Student: The target is the OmpA-like domain of LafU, a putative flagellar export/assembly protein from Escherichia coli: LRVLIKDDQNRNMFERGSAQIMPFFKTLLVELAPVFDSLDNKIIITGHTDAMAYKNNIYNNWNLSGDRALSARRVLEEAGMPEDKVMQVSAMADQMLLDAKNPQSAGNRRIEIMVLTKS

The starting binder is this nanobody: ELQLVESGGGLVQAGGSLTVSCAASGRTSAIIYIGWSRQAPGKERELVAGILGGIVELYADTVKGRFTISRDNAKNTLYLQMNSLKPEDTAMYYCAAKVRMPNGGEYDYWGQGTQVTVSG

This is the structural model for those sequences.
Amino acid sequence: LRVLIKDDQNRNMFERGSAQIMPFFKTLLVELAPVFDSLDNKIIITGHTDAMAYKNNIYNNWNLSGDRALSARRVLEEAGMPEDKVMQVSAMADQMLLDAKNPQSAGNRRIEIMVLTKS
Amino acid sequence: ELQLVESGGGLVQAGGSLTVSCAASGRTSAIIYIGWSRQAPGKERELVAGILGGIVELYADTVKGRFTISRDNAKNTLYLQMNSLKPEDTAMYYCAAKVRMPNGGEYDYWGQGTQVTVSG
């Protein structure tokens, strides 16, 4: 099971250029936490950015996507999800655009949560 | 009260693409979940993709980023874009919705289904 939450034109999950979670996204993650807690499966949390040139010599889209994924993990854990539920936190920067034809579009900015299968 | 009508199914070659649609009418403002499930002969019905709370997109692992769900709120229509189709995707595809009524009751609605057949 893969859970995908994207920005749109009128709503950002995070403040611009930041890993600071907006209130609506915090509320959403708090509501999702018991769902993940009820699963036996572990999860992977991945952050993605759009292709906007966030080329800072110290802080770039790799840092931003990673920090955003870690912020989402922190909210889930604060809401009661066990810390050992998360197997991996990943940063993808702009390397895997959903809409490559519109590389700066809001929908490329997303948090993806993958529920791992048991073998 | 809520009616779901699927369309766009058909026969397609492996590796091809197809879009299926679900037109919703009636009490569309009360929908809390709307999505696609599929059932192949002799198999259990399985979730393919859905939208929870109008925001959260859910995808089964079996579609592995090949499928994209989207919604046109003005037309009350749900779309499933299916790319890189495989014979294993052959199934009856059902639109399903969960509605929450003002009294707190929750009700499930299903469409009649649209057949997708992938050859090759």

Where do they meet?

Tutor: Mainly along the binder's CDR2. Numbering each chain sequentially, binder Glu57 and Tyr59 form backbone hydrogen bonds with target Leu4 and Arg2, as paired strands do. Both also touch Leu4, and Glu57 makes a salt bridge with target Lys6. Binder Ile55 rests on target Arg11, Val56 on Ile5 and the helix residue Leu28, and Leu58 on Val3. Framework Asp61 hydrogen-bonds to the backbone of target Leu1. All structures and outcomes here come from computation, not from an assay.

Student: Would p.Glu106Tyr/p.Asp108Glu make the binder worse or better?

Tutor: Far worse, by prediction. Neither CDR3 residue has a steady target contact beforehand, yet the mutant cannot be placed reliably. The contacts don't explain why.

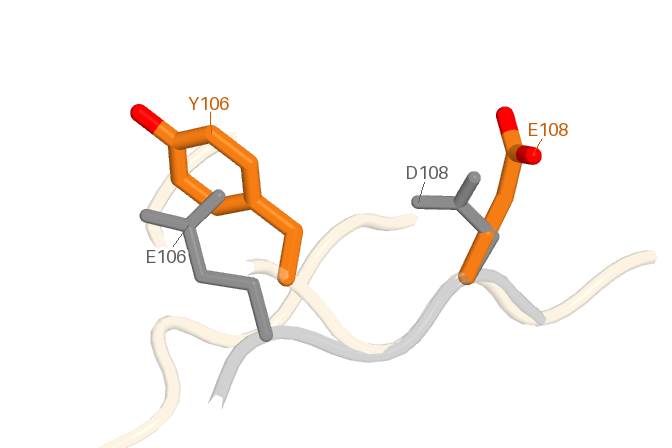
The p.Glu106Tyr/p.Asp108Glu sites, with the old binder laid onto the new pose, old side chains gray and new ones orange; target residues, blue elsewhere, are too distant to appear. Dashes in these pictures mark polar contacts in a single prediction; some don't hold up in repeat predictions, and the text doesn't count them.

Student: Is p.Ile55Phe/p.Glu57Ile a stronger binder than the starting design?

Tutor: No, it is predicted to be much weaker, with no dependable binding position. Isoleucine cannot keep the salt bridge to target Lys6, and phenylalanine adds bulk near target Arg11. Either could be responsible.

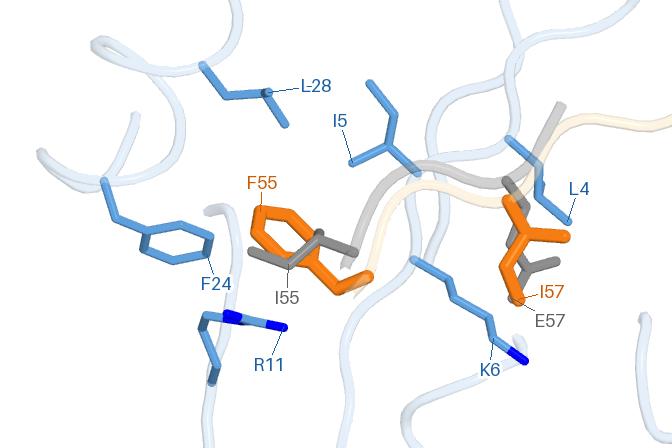
Binder p.Ile55Phe/p.Glu57Ile with target Leu4, Ile5, Lys6, Arg11, Phe24 and Leu28.

Student: Could p.Ile55Thr/p.Tyr59Phe boost binding?

Tutor: No, predicted binding falls sharply, and the placement becomes uncertain. Threonine offers less nonpolar surface to target Arg11, while phenylalanine removes a hydroxyl from the ring beside target Leu4. Their effects can't be separated.

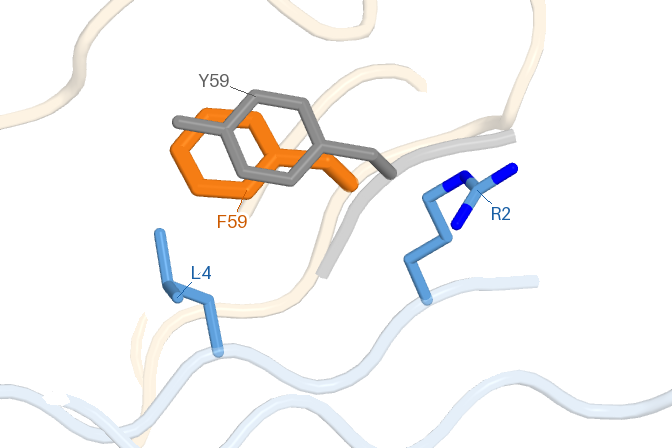
Binder p.Tyr59Phe with target Arg2 and Leu4.

Student: Which way does affinity move with p.Ala30Gly/p.Leu58Ile?

Tutor: Downward, in the model. Position 30 in CDR1 has no steady contact either way. Binder residue 58 switches from target Val3 to Leu1, so isoleucine's branch near the backbone may fit this strand less well.

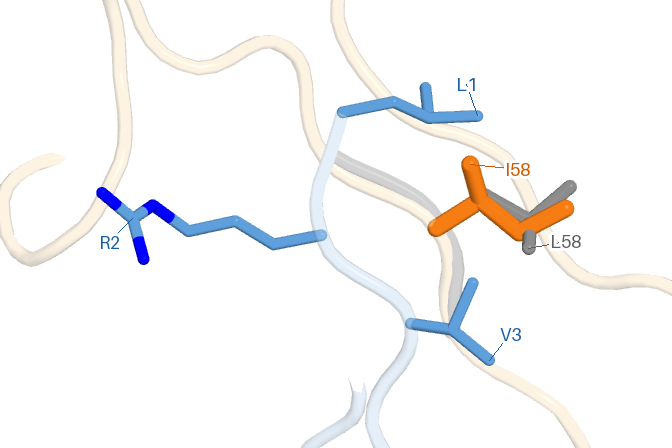
Binder p.Leu58Ile with target Leu1, Arg2 and Val3.

Student: Is p.Met101Gln harmful or helpful to the complex?

Tutor: Slightly helpful, as computed, and this becomes the working design. The CDR3 side chain turns more polar, but neither version steadily touches the target, so no contact accounts for the gain.

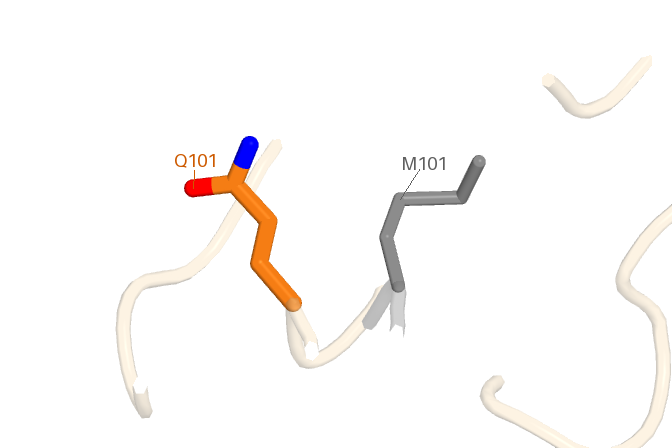
Binder p.Met101Gln, with no target residue near enough to draw.

Student: Would p.Ile55Gln/p.Val56Ile make binding worse or better?

Tutor: Much worse, the prediction says, with no convincing arrangement of the pair. A polar amide replaces the hydrocarbon against target Arg11, and residue 56 grows beside target Ile5 and Leu28. Either might disturb the packing.

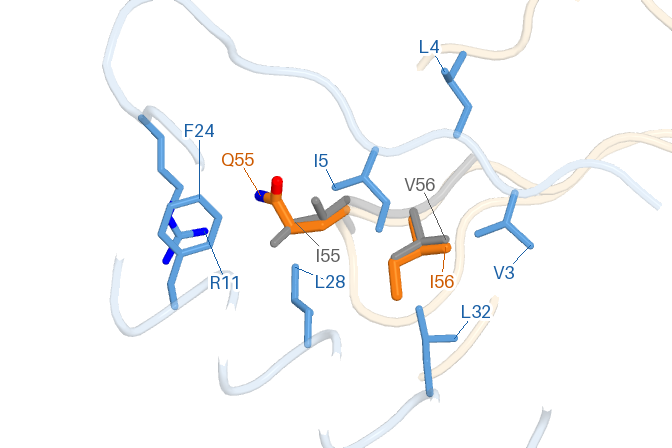
Binder p.Ile55Gln/p.Val56Ile with target residues including Ile5, Arg11 and Leu28.

Student: Is p.Ala30Gly/p.Tyr107Lys stronger than the working design?

Tutor: No, it is predicted to be about equivalent, and isn't kept. Neither position holds onto the target, although binder Tyr59 loses its packing against target Leu4. Tolerance of Gly30 here hints that Ile58 is behind the earlier loss.

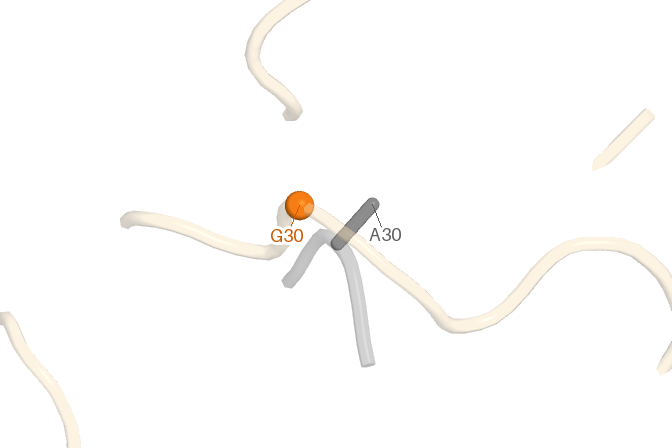
Binder p.Ala30Gly, with no target residue in range.

Student: Could p.Val56Phe strengthen binding?

Tutor: No, it is expected to weaken binding greatly. Valine fits against target Ile5 and Leu28, where strand meets helix. With phenylalanine the model finds no reliable fit, suggesting too little room for a ring.

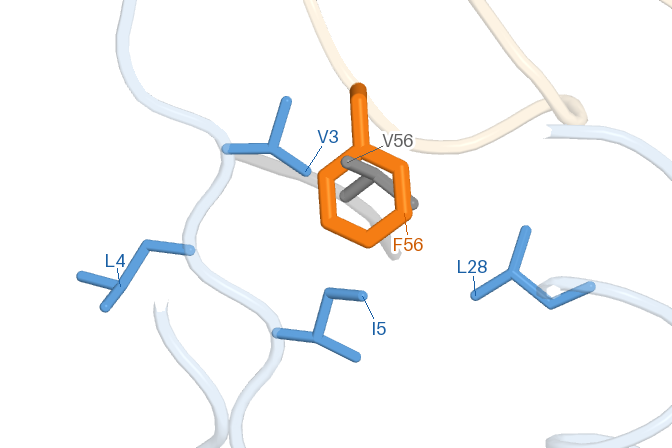
Binder p.Val56Phe with target Val3, Leu4, Ile5 and Leu28.

Student: Where does affinity go with p.Glu57Tyr?

Tutor: Steeply downward in the prediction, and the binding position becomes doubtful. Tyrosine could in principle keep the backbone bond to target Leu4, but it has no negative charge for Lys6. That salt bridge probably matters.

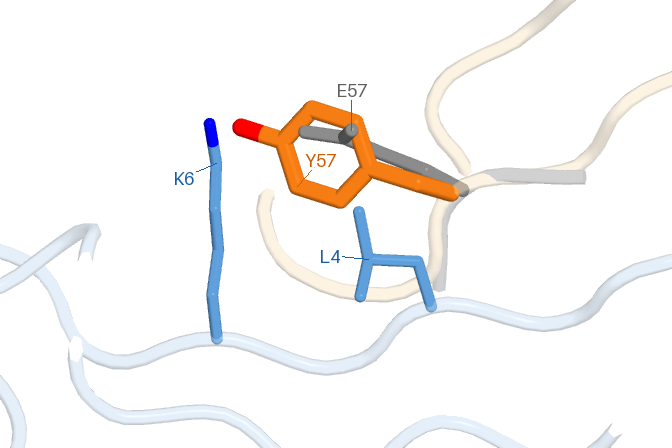
Binder p.Glu57Tyr with target Leu4 and Lys6.

Student: Is p.Val56Leu harmful or helpful?

Tutor: Very harmful, as modelled, leaving no trustworthy pose. Leucine is also hydrophobic, but longer and differently branched. The space by target Ile5 and Leu28 seems to require valine's compact shape.

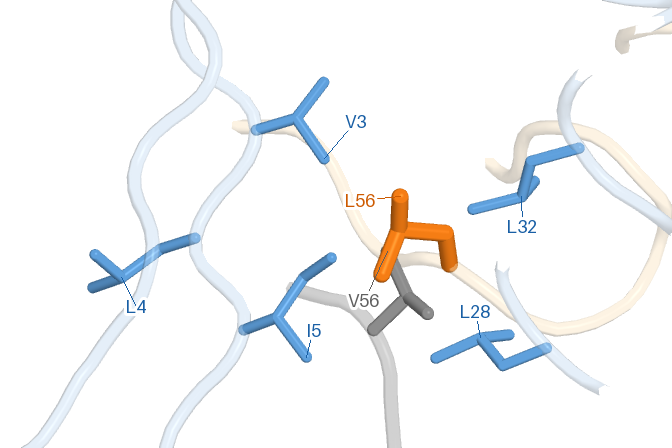
Binder p.Val56Leu with target Val3, Leu4, Ile5, Leu28 and Leu32.

Student: Would p.Gly54Glu/p.Gln101Gly make the binder worse or better?

Tutor: Better, by prediction, and both mutations enter the working design. Neither site contacts the target steadily, but binder Ile55 now reaches target Leu28, so CDR2 may sit differently against the helix.

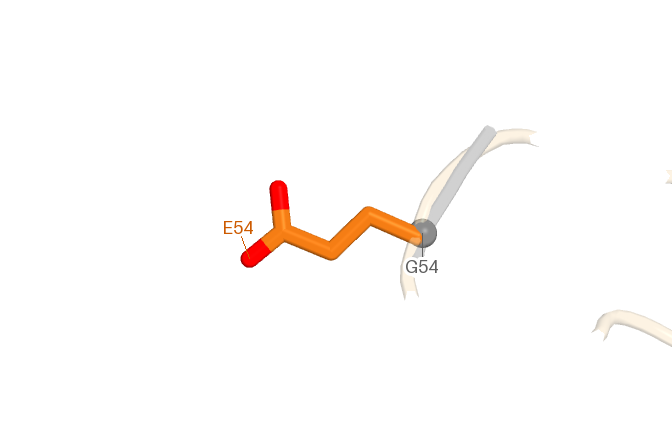
Binder p.Gly54Glu, with no target residue close enough to show.

Student: Is p.Glu54Gly/p.Lys98Arg stronger than that?

Tutor: No, it is predicted to be weaker. Neither position engages the target directly. Binder Lys64 moves away from the like-charged target Arg2, but Ile55 loses target Leu28. That fits an indirect role for Glu54, though Arg98 may contribute.

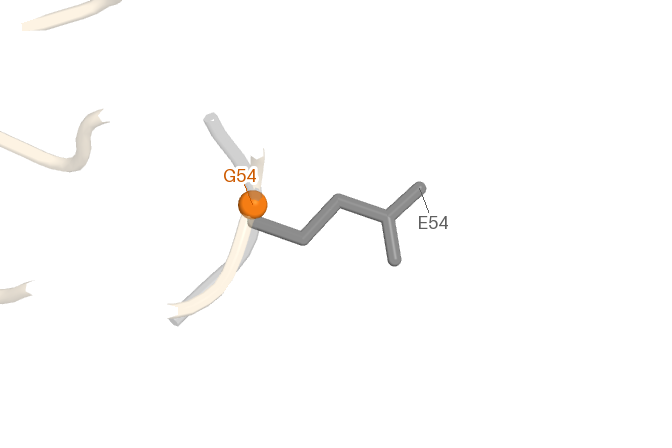
Binder p.Glu54Gly, with no target residue nearby.

Student: Could p.Gly101Gln alone boost binding?

Tutor: No, computed binding stays about level, so Gly101 remains. Residue 101 still has no steady contact, while binder Ile55 leaves target Arg11 and binder Lys64 draws away from target Arg2. Since glycine and glutamine perform alike, Glu54 probably accounts for the earlier gain.

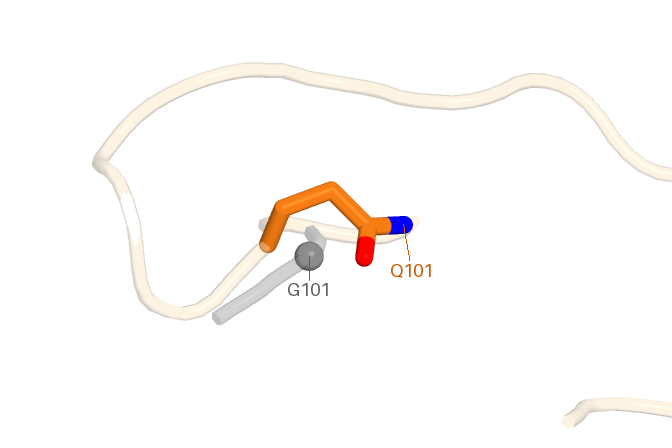
Binder p.Gly101Gln, with no target residue in range.

Student: Which direction does affinity take with p.Ile55Gln?

Tutor: Far downward, in the model. In the working design, Ile55 lies against target Ile5, Arg11 and Leu28. Glutamine keeps Arg11 and hydrogen-bonds to target Asp8, and binder Lys64 gains a salt bridge to target Glu112. These polar gains apparently can't replace the hydrophobic packing.

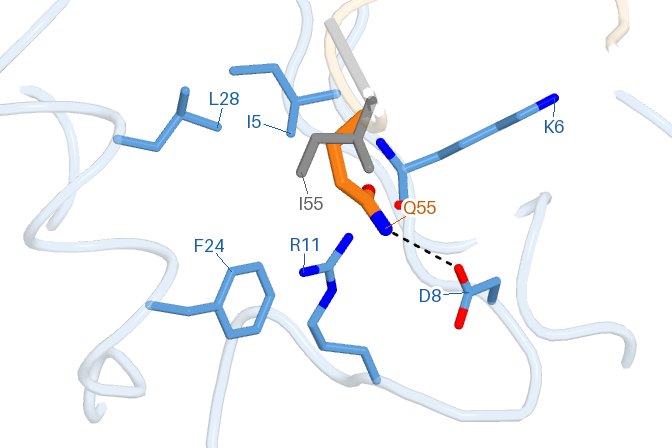
Binder p.Ile55Gln with target residues including Ile5, Asp8, Arg11 and Leu28.

Student: Does p.Glu57Phe/p.Leu58Ile harm or help the complex?

Tutor: It is predicted to harm it badly. Phe57 keeps the backbone bond to target Leu4 and leans on Leu4 and Lys6, but the salt bridge is gone. Ile58 again trades target Val3 for Leu1. Nearby, binder Glu54 pairs with target Arg11 while approaching the like-charged Asp8, and binder Ile55 exchanges its Arg11 packing for a backbone bond to Lys6. The new contacts evidently don't compensate.

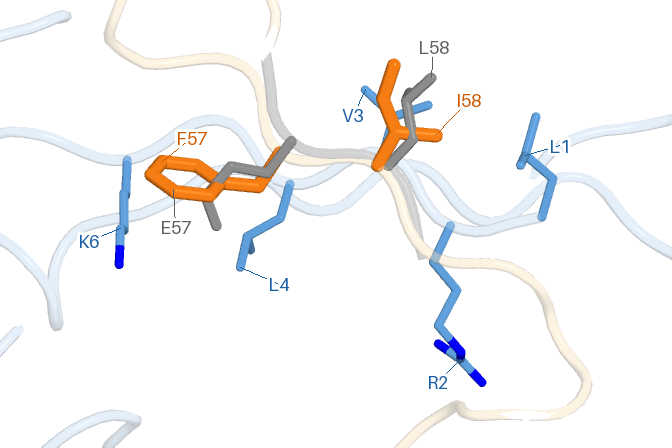
Binder p.Glu57Phe/p.Leu58Ile with target Leu1, Arg2, Val3, Leu4 and Lys6.

Student: Would p.Gly53Phe/p.Gly101Gln make binding worse or better?

Tutor: Better, as computed, and both are carried forward. Gly53 has no steady contact, whereas Phe53 lies against Leu28, Glu31 and Leu32 on the target helix, plausibly covering the leucines and the glutamate's nonpolar stem. Gln101 makes no steady contact and is roughly neutral alone, so the ring probably earns the credit.

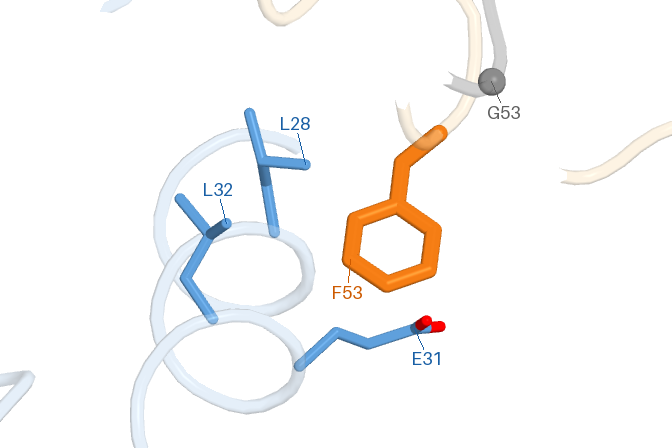
Binder p.Gly53Phe with target Leu28, Glu31 and Leu32.

Student: Is p.Glu57Phe/p.Tyr59Leu stronger than this working design?

Tutor: No, weaker by prediction. Both backbone bonds survive, binder Leu47 meets target Leu1, and binder Arg100 forms a salt bridge with target Glu31. However, residue 57 loses its packing on target Leu4 and its charge pairing with Lys6, which may outweigh those gains.

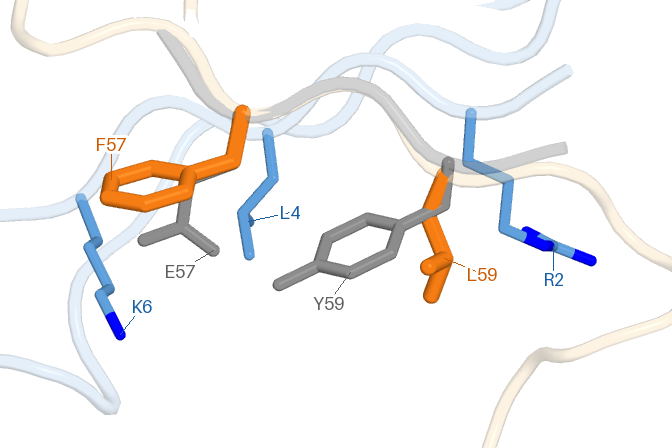
Binder p.Glu57Phe/p.Tyr59Leu with target Arg2, Leu4 and Lys6.

Student: Could p.Glu57Trp/p.Leu58Trp improve binding?

Tutor: No, a large loss is predicted, and the binder has no reliable placement. Target Lys6 loses its acidic partner, and two bulky rings may crowd the target strand at Val3 and Leu4.

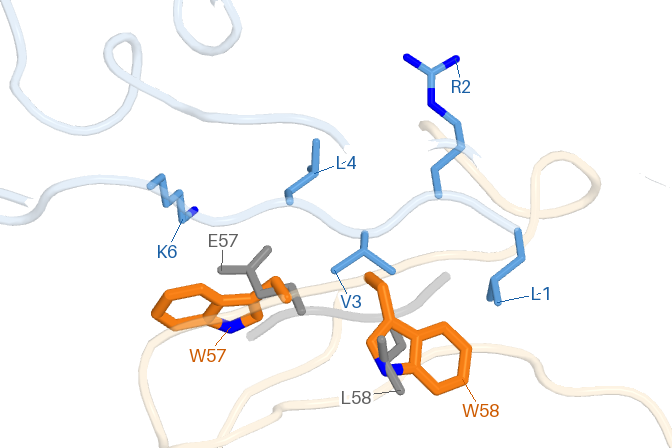
Binder p.Glu57Trp/p.Leu58Trp with target Leu1, Arg2, Val3, Leu4 and Lys6.

Student: Which way does affinity move with p.Glu57Phe/p.Tyr59Asp?

Tutor: Downward, as modelled. The backbone bonds persist, Asp59 adds packing and a salt bridge with target Arg2, and binder Arg100 pairs with target Glu31. But Phe57 stops packing on target Leu4 and merely touches Lys6. Salt bridges elsewhere don't seem to substitute for Glu57's.

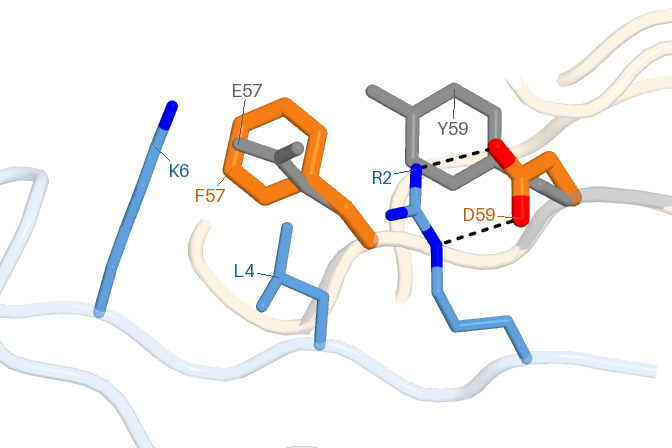
Binder p.Glu57Phe/p.Tyr59Asp with target Arg2, Leu4 and Lys6.

Student: Which design is best overall?

Tutor: The one carrying p.Gly53Phe/p.Gly54Glu/p.Met101Gln, which has a confidently modelled interface and is predicted to bind far better than the start: ELQLVESGGGLVQAGGSLTVSCAASGRTSAIIYIGWSRQAPGKERELVAGILFEIVELYADTVKGRFTISRDNAKNTLYLQMNSLKPEDTAMYYCAAKVRQPNGGEYDYWGQGTQVTVSG

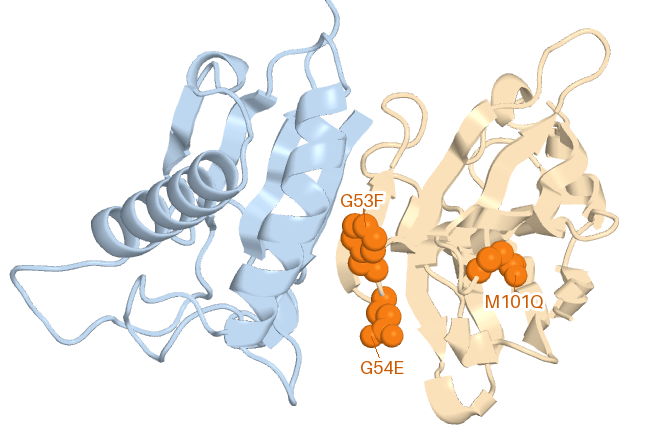
The final complex, target pale blue and binder pale orange, with side chains that differ from the start as orange spheres.

Student: So what does this target want from a binder?

Tutor: The predictions favor a CDR2 that pairs with the target's first strand and covers the neighboring helix with hydrophobic side chains. Along the strand, binder residues 57 and 59 supply backbone bonds, Glu57 offers a negative charge to target Lys6, Leu58 meets target Val3, and Asp61 holds the backbone of target Leu1.

Toward the helix, they favor an aromatic ring at binder position 53 for target Leu28, Glu31 and Leu32, isoleucine at 55 for target Phe24 and Leu28, and a compact valine at 56 for target Ile5, Leu28 and Leu32. Binder Glu54 appears to help indirectly.

They argue against enlarging Val56, making Ile55 polar or replacing Glu57 with an uncharged, hydrophobic residue. Replacing Leu58 or Tyr59 also fares poorly, though only paired mutations speak to that. Added bulk is favored at position 53, where it reaches more of the target helix.